Mutating an antibody Fv against a relaxase domain

The starting design is a 227-residue antibody Fv that sits across helices, a strand and loops of its target, a relaxase/mobilization nuclease domain-containing protein from Gammaproteobacteria. Every structure and binding outcome here is computed rather than measured.

Target sequence: MDYLLNKPDDTAQILQGDPRLSQSIADSLYFNNTYTAGCLSFEESDLPEIQKREIMARFEKAMFAGLEPEQYNIAWVQHTDKGRLELNFVIPNVEMTSGKRLQP

Starting design: VH: EVQLVESGGGLVQPGGSLRLSCAASGFSVFINRVHWVRQAPGKGLEWVASIMVIALTEYYADSVKGRFTISADTSKNTAYLQMNSLRAEDTAVYYCARLHGGALDYWGQGTLVTVSS VL: DIQMTQSPSSLSASVGDRVTITCRASQRVDDDNRLAWYQQKPGKAPKLLIYSASTLQSGVPSRFSGSRSGTDFTLTISSLQPEDFATYYCQQSYDGGELTFGQGTKVEIK

Structure prediction before any mutation:
Amino acid sequence: MDYLLNKPDDTAQILQGDPRLSQSIADSLYFNNTYTAGCLSFEESDLPEIQKREIMARFEKAMFAGLEPEQYNIAWVQHTDKGRLELNFVIPNVEMTSGKRLQP
Amino acid sequence: EVQLVESGGGLVQPGGSLRLSCAASGFSVFINRVHWVRQAPGKGLEWVASIMVIALTEYYADSVKGRFTISADTSKNTAYLQMNSLRAEDTAVYYCARLHGGALDYWGQGTLVTVSS
Amino acid sequence: DIQMTQSPSSLSASVGDRVTITCRASQRVDDDNRLAWYQQKPGKAPKLLIYSASTLQSGVPSRFSGSRSGTDFTLTISSLQPEDFATYYCQQSYDGGELTFGQGTKVEIK
């Protein structure tokens, strides 16, 4: 989690969700590979906030096809410290209503 | 295991049209930017167009704006270049390539387009 | 708007020579480290050598290096090998997903 949030000059910004909660959920799981993390990388230095929300929504619809929003947890953190926009995500590998493993 | 395979090249008359395909494997065209780059016989590399599906962003070189359209079919993991109103100067080998970290780290082997009467 | 001027257009060198190729951007861009170098052999697709101006791509021999001074970017081959006969291109990326290539430098082995 520190890699997501500890960046110089306010170049890390939480866009959606709560990364600390997502980590806490993952830390509570009893099985292996408790979370999935990744990054969407862009050539642009930034994008409009509305477009970023749309990108995150399109990603979630593809990743969690067939699930309702209460069935999963995800957090998004923006990085700009490399001069290009990155949208980082973390997903606890659990289906939230049942407590069973989720493979996103 | 990242691979890109171009197809659809051939001989066409000026004013004609062709559609090139770039079949990708080992990465997703939905979340990665894919570029088309061309090289005329005996000449250097010229950037043509790029697409990133999830961002809904497409960019074109000035030399092809209005004539070429880049697109993708995520279900087939394939990018396309629709080339209309072709000119002799569009004769080239067309490569597709994956962008990573501001550079094109994987390239296809290219497909030849010849525009001649 | 950014043009890349590459020099020389060609050169001849012997095995073991140190070879230097320069690429100049027409103006400073916000992300000056978005420069890449490619090697292309006849009949083959280009191969990435250097990205971010100075970072060596995986699997590329350490005799290749990249550096920057202002708007001048340099590719150096410290000890030329027979397999280094090729044409070399620099490439700059702009904010917004567009790319620009230099015109190329042909390296011939004596």

Numbering is sequential along each chain. VH Ile31, Met52 and Ile54 cover a hydrophobic patch formed by target Leu40, Phe42, Ile55 and Phe59, while VH Phe30 and Leu56 lie against target Arg58. At the target's loops, VH Arg33 forms a salt bridge with Glu44, VL Arg34 with Glu43, and VL Asp31 with Arg84. Each variant is made from the parent sequence, meaning the best design so far.

VH Gly102→Leu replaces a CDR-H3 glycine that only grazes target Glu43. The predicted binding call is a large loss. The variant has no reliable pose, so contacts cannot explain the result, though leucine may crowd this loop or alter its shape. Glycine stays.

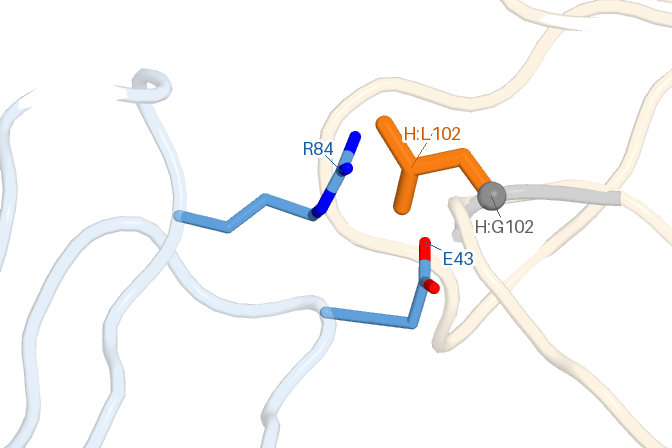
VH Gly102→Leu is laid onto the parent's pose near target Glu43 and Arg84, with the old side chain gray, the new one orange and target residues blue. Throughout, dashed lines are the polar contacts of just the one model drawn; the text counts only contacts that most of the models share.

VH Phe30→Glu puts an acid in CDR-H1 where a ring rests on target Arg58. This variant is predicted to bind less tightly than the parent sequence and is dropped. Its placement is uncertain, but a possible charge pair seems a poor trade for the ring's broad packing surface.

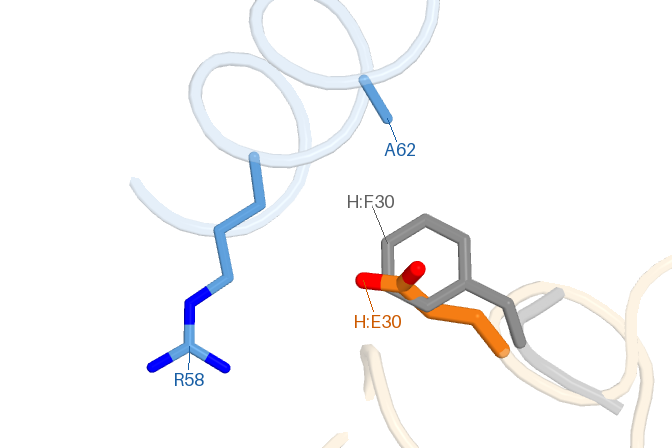
VH Phe30→Glu is shown with target Arg58 and Ala62.

VH Leu56→Glu puts an acid in CDR-H2 where leucine leans on the same target Arg58. Taken on its own, it appears to favor binding in the prediction, and it joins the parent sequence. Glutamate keeps the packing and adds a salt bridge to Arg58, the likely source of the gain. Elsewhere, VH Phe30 picks up target Ala62, while packing is lost between VH Ala55 and target Phe42 and between VL Arg34 and target Arg84.

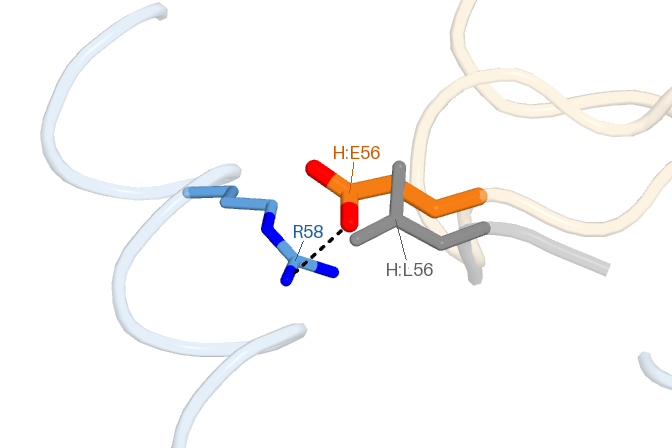
VH Leu56→Glu is shown with target Arg58.

VH His35→Lys/VL Tyr94→Ser changes a CDR-H1 histidine with no lasting target contact and a CDR-L3 tyrosine that brushes target Glu43. In the presence of this pair, predicted binding appears enhanced, and both mutations are carried forward. VL Ser94 makes no stable contact, but VH Lys35 forms a salt bridge with Glu43. VH Arg33 now pairs with that acid too, as VL Arg34 loses its salt bridge and VL Ser93 its hydrogen bond to it. Positive charge from VH may suit Glu43 better, although neither mutation is tested alone.

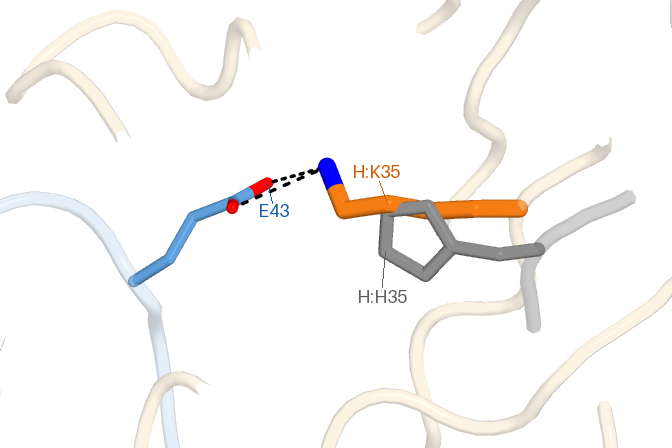
VH His35→Lys is shown with target Glu43.

VL Glu98→Pro alters a CDR-L3 residue that makes no consistent contact. Engineered into the parent sequence, it is predicted to preserve binding, and it is not adopted. Proline does not engage the target either, and the loop presumably tolerates its restricted backbone.

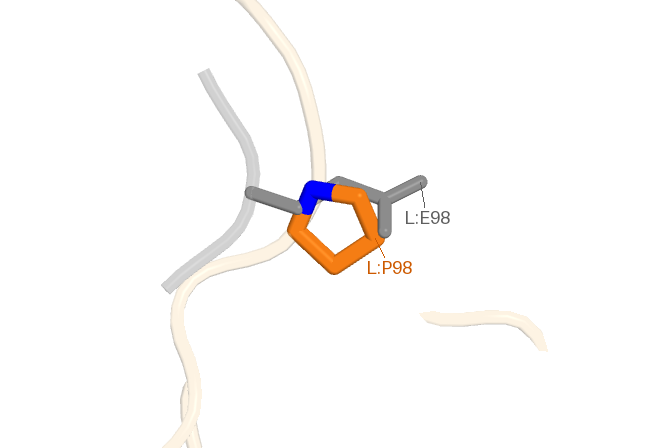
VL Glu98→Pro is shown with no target residue near enough to draw.

VH Ile31→Phe/VH Gly102→Pro replaces an isoleucine resting on target Leu40 and a glycine that now skims target Arg84. For predicted binding, the pair is inconsequential, so the parent sequence stands. VH Phe31 reaches target Phe59 as well as Leu40, and VH Pro102 lies against Arg84, but VH Phe30 comes off target Arg58. The gains and the loss may cancel.

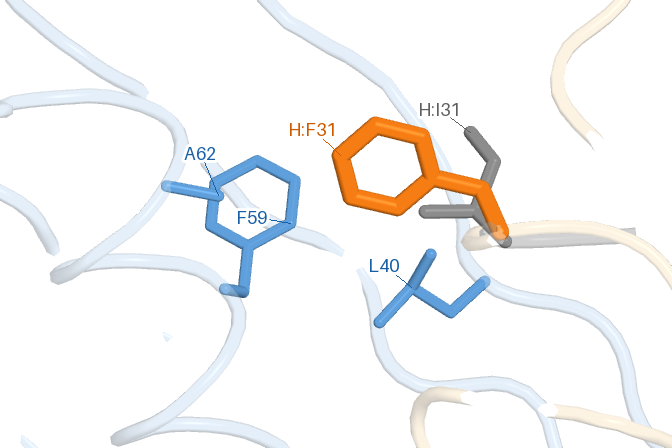
VH Ile31→Phe is shown with target Leu40, Phe59 and Ala62.

VH Arg33→Ile/VL Arg34→Asn removes two arginines, the first salt-bridged to target Glu43 and Glu44, the second hydrogen-bonded to the Glu43 backbone. The computed binding call is essentially no change, and the arginines remain. VH Ile33 settles against target Phe42 and Glu43, while VL Asn34 just reaches target Arg84. Hydrophobic packing may compensate for the salt bridges, whose net value can be small because charges must shed water to pair.

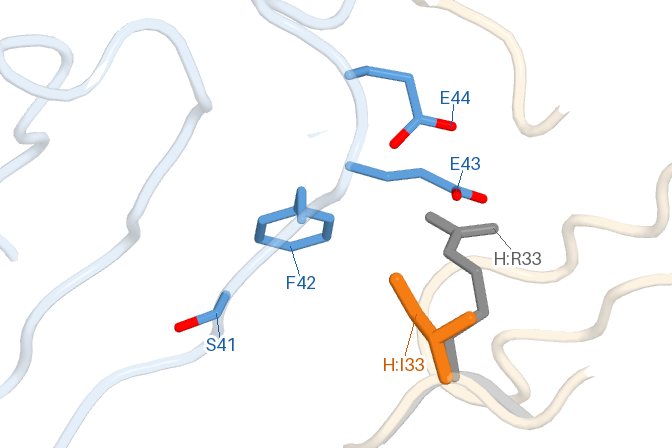
VH Arg33→Ile is shown with target Ser41, Phe42, Glu43 and Glu44.

VL Arg34→Glu/VL Gly97→Leu changes the arginine bonded to the backbone of target Glu43 and a glycine at that residue's fringe. This variant is predicted to bind far less tightly than the parent sequence and is discarded. VL Glu34 holds no contact, and VL Leu97 presses on target Glu44. An added acid may be repelled by this acidic loop, or leucine may shield Glu44 from water without balancing its charge.

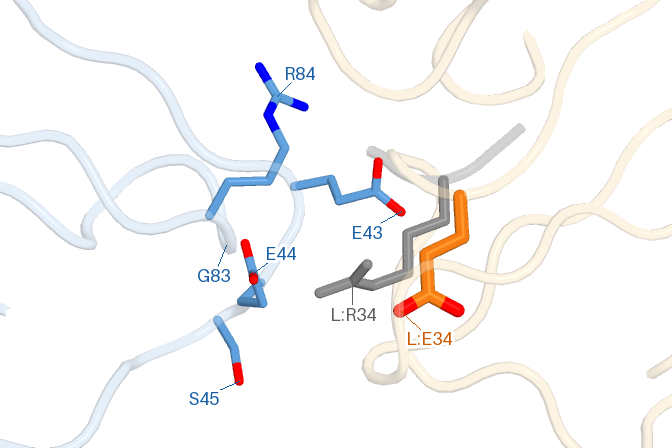
VL Arg34→Glu is shown with target Glu43, Glu44, Ser45, Gly83 and Arg84.

VH Ile54→Lys/VL Asp95→Arg replaces an isoleucine seated on target Ile55 and Phe59, its backbone bonded to target Arg58, and an aspartate hydrogen-bonded to target Ser45. Taken together, the mutations appear to strongly disfavor predicted binding, and neither is kept. No dependable pose emerges. A charge in the hydrophobic patch and disruption of the Ser45 bonds are both plausible causes.

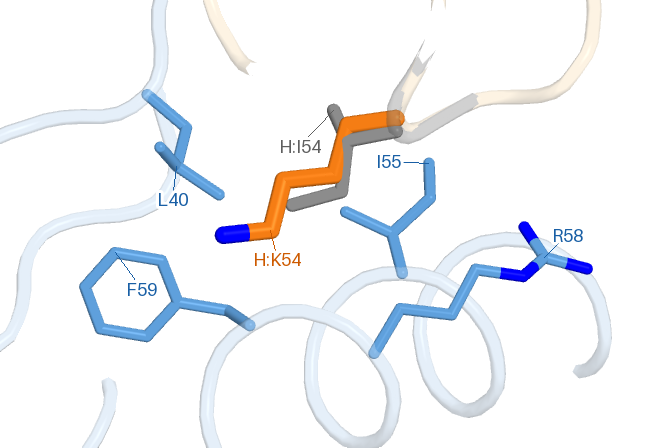
VH Ile54→Lys is laid onto the parent's pose with target Leu40, Ile55, Arg58 and Phe59.

VH Leu99→Gly/VH Gly102→Phe shifts bulk along CDR-H3, from a leucine against target Glu43 to a glycine grazing target Arg84. With both present, modelled binding appears unaffected, and the pair is set aside. VH Gly99 loses contact, but VH Phe102 covers Glu43 and Arg84, perhaps filling in for the leucine. VL Asn33 loses a hydrogen bond to Arg84, and VL Arg34 one to Glu43. Since a ring fits here, size alone seems not to explain the earlier result with leucine at VH 102.

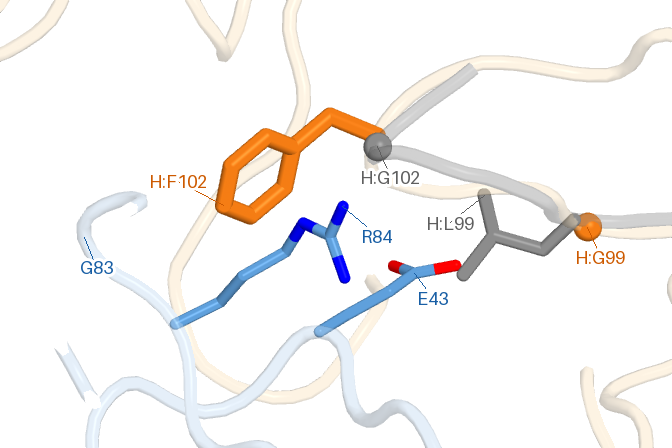
VH Leu99→Gly/VH Gly102→Phe is shown with target Glu43, Gly83 and Arg84.

VH Ile31→Phe/VH Glu56→Tyr puts rings in place of the isoleucine on target Leu40 and the glutamate paired with target Arg58. Built into the parent sequence, these mutations are predicted to loosen binding, so they are left out. VH Phe31 again spans target Leu40 and Phe59, and VH Tyr56 lies along target Glu54 and Arg58. The missing salt bridge is the likeliest explanation, consistent with the earlier gain from Leu56→Glu, though Phe31 could contribute.

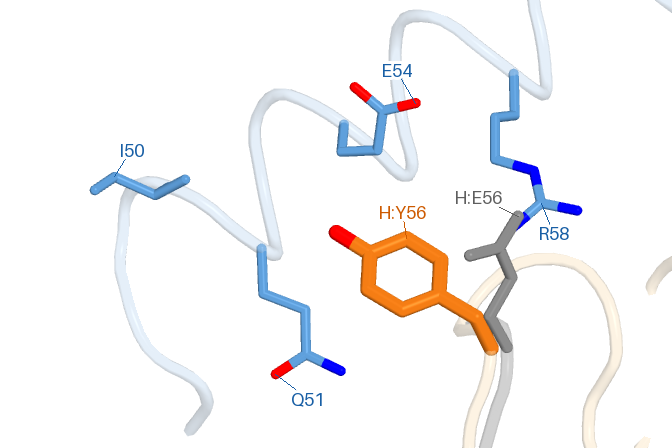
VH Glu56→Tyr is shown with target Ile50, Gln51, Glu54 and Arg58.

VH Gly101→His changes a CDR-H3 glycine whose backbone hydrogen-bonds to target Arg84. For computed binding, the mutation makes little difference and is not retained. Histidine only brushes Arg84, while VL Arg34 gains a hydrogen bond to the backbone of target Gly83, possibly offsetting the one lost.

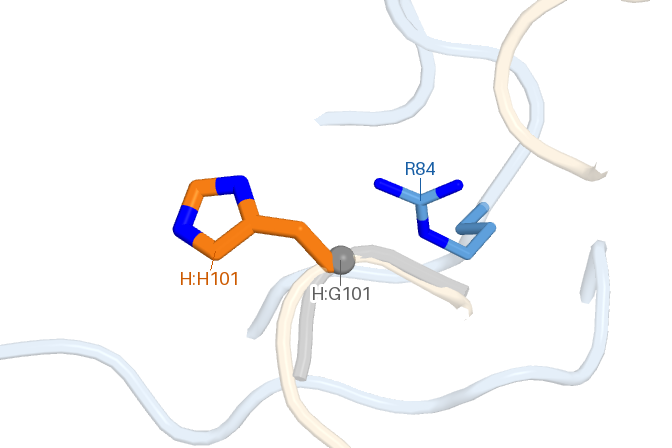
VH Gly101→His is shown with target Arg84.

VH Ile54→Glu/VL Gly97→Glu substitutes acids for the isoleucine on target Ile55 and Phe59 and the glycine beside target Glu43. The predicted call is a large loss of binding, and the parent sequence is unchanged. The variant cannot be placed with confidence. Burying a charge at VH 54 could be costly, as could adding an acid next to Glu43, and the pair does not separate these effects.

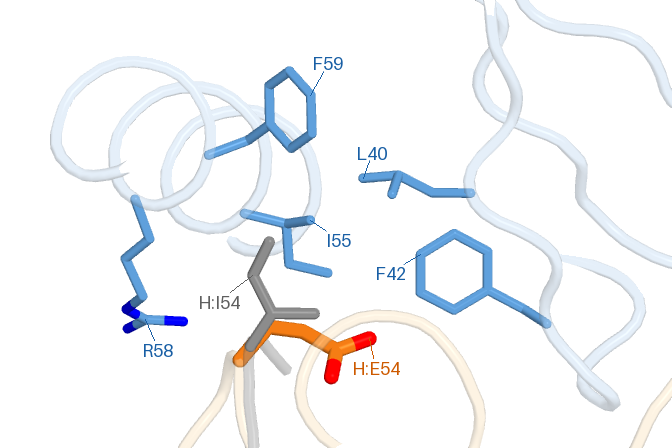
VH Ile54→Glu is laid onto the parent's pose with target Leu40, Phe42, Ile55, Arg58 and Phe59.

VH Leu99→His/VH Gly102→Ala revisits the leucine on target Glu43 and the glycine near target Arg84. This variant is expected to bind about as tightly as the parent sequence, which stays in place. VH His99 keeps the packing and adds a hydrogen bond to Glu43, and VH Ala102 meets Arg84. These contacts may do little more than replace interactions with water.

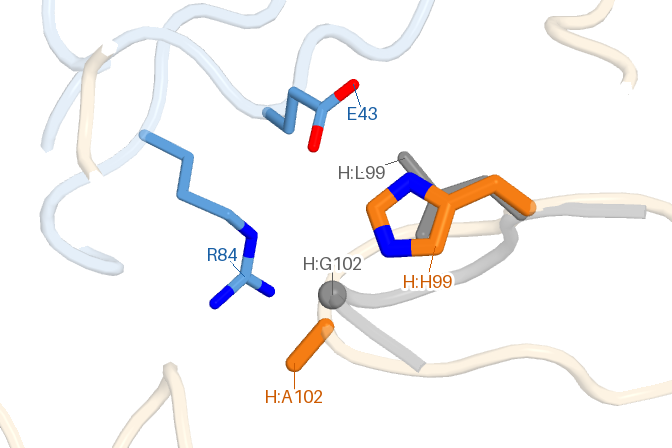
VH Leu99→His/VH Gly102→Ala is shown with target Glu43 and Arg84.

VH Phe30→Thr puts a small polar side chain where the ring spans target Arg58 and Ala62. On its own, it appears to disfavor modelled binding, so phenylalanine stays. Threonine makes no lasting contact. VH Arg33 also stops packing against target Glu43, and VL Asn33 loses its backbone hydrogen bond to target Arg84. Together with the glutamate variant, this suggests that VH 30 needs a large hydrophobic surface.

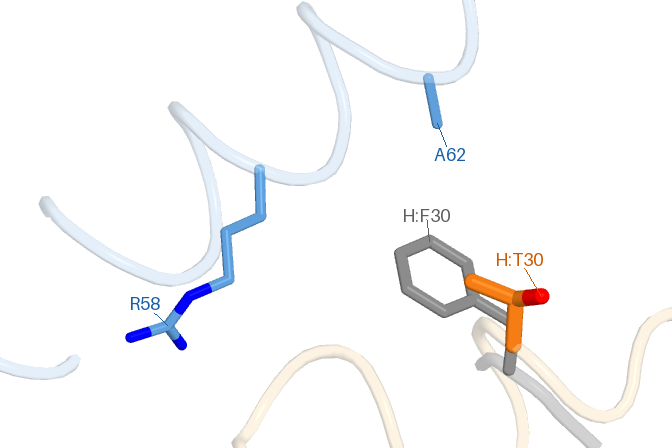
VH Phe30→Thr is shown with target Arg58 and Ala62.

VL Asn33→Val replaces a CDR-L1 asparagine that hydrogen-bonds to the backbone of target Lys82 and holds target Arg84 through packing and its own backbone. In its presence, predicted binding appears unaffected, and the mutation is passed over. Valine retains only the Arg84 packing, suggesting that those hydrogen bonds contribute little.

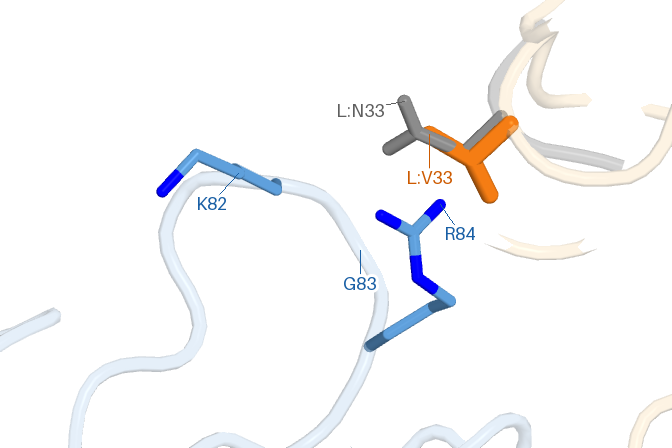
VL Asn33→Val is shown with target Lys82, Gly83 and Arg84.

VH Tyr59→Arg/VH Gly101→Arg replaces a tyrosine hydrogen-bonded to target Glu44 and the glycine whose backbone bonds to target Arg84. Engineered into the parent sequence, the pair is predicted to tighten binding, and both mutations are kept. The contacts do not explain this, since VH Arg59 has no steady partner and VH Arg101 only skims Arg84. Longer-range attraction to the target's acidic loop is one possibility.

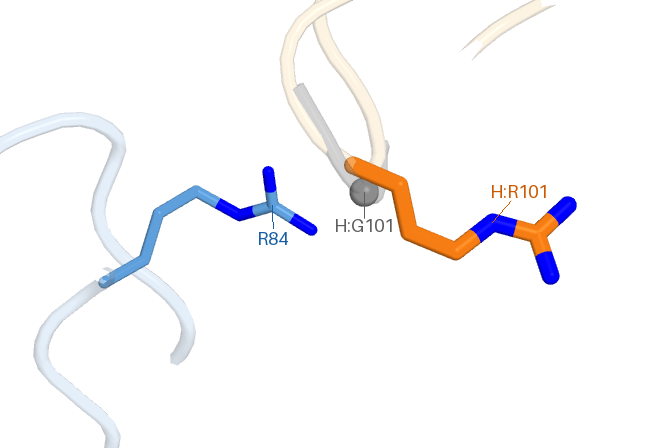
VH Gly101→Arg is shown with target Arg84.

That variant is the best design overall, carrying VH His35→Lys/VH Leu56→Glu/VH Tyr59→Arg/VH Gly101→Arg/VL Tyr94→Ser. It is predicted to bind far better than the starting design, with moderate confidence in the modelled interface.

Final design: VH: EVQLVESGGGLVQPGGSLRLSCAASGFSVFINRVKWVRQAPGKGLEWVASIMVIAETERYADSVKGRFTISADTSKNTAYLQMNSLRAEDTAVYYCARLHRGALDYWGQGTLVTVSS VL: DIQMTQSPSSLSASVGDRVTITCRASQRVDDDNRLAWYQQKPGKAPKLLIYSASTLQSGVPSRFSGSRSGTDFTLTISSLQPEDFATYYCQQSSDGGELTFGQGTKVEIK

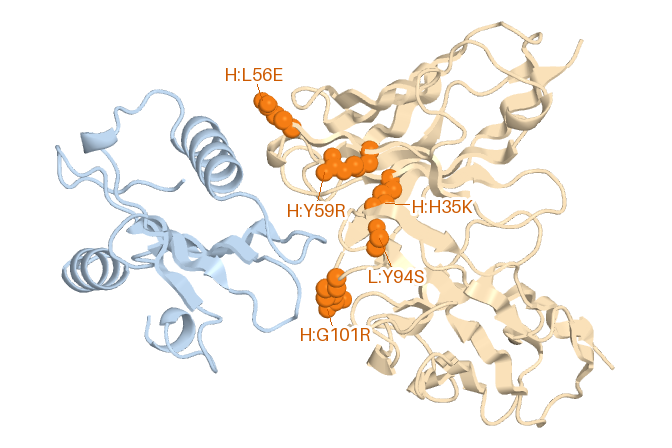
The final complex is shown with the target pale blue, the binder pale orange and the side chains that differ from the start as orange spheres.

Against this target, the predictions favor hydrophobic cover from VH 31, 52 and 54 over target Leu40, Phe42, Ile55 and Phe59. Around target Arg58, they favor a ring at VH 30 and an acid at VH 56, the two preferences best supported by single mutations. At target Glu43 and Glu44, they favor a positively charged neighborhood that includes VH Lys35, with VL Asp95 bonding to target Ser45 alongside. That evidence comes from paired mutations, and the arginines at VH 33 and VL 34 can be jointly replaced by neutral residues at little predicted cost. Extra packing on target Arg84 brings no evident gain.

The predictions argue against small or acidic residues at VH 30, and against leucine at VH 102 in the starting design, although proline, phenylalanine and alanine are tolerated there in later pairs. Less certainly, because each came with a second mutation, they also discourage either charge at VH 54, tyrosine at VH 56, an acid at VL 34, arginine at VL 95, and leucine or glutamate in place of VL Gly97.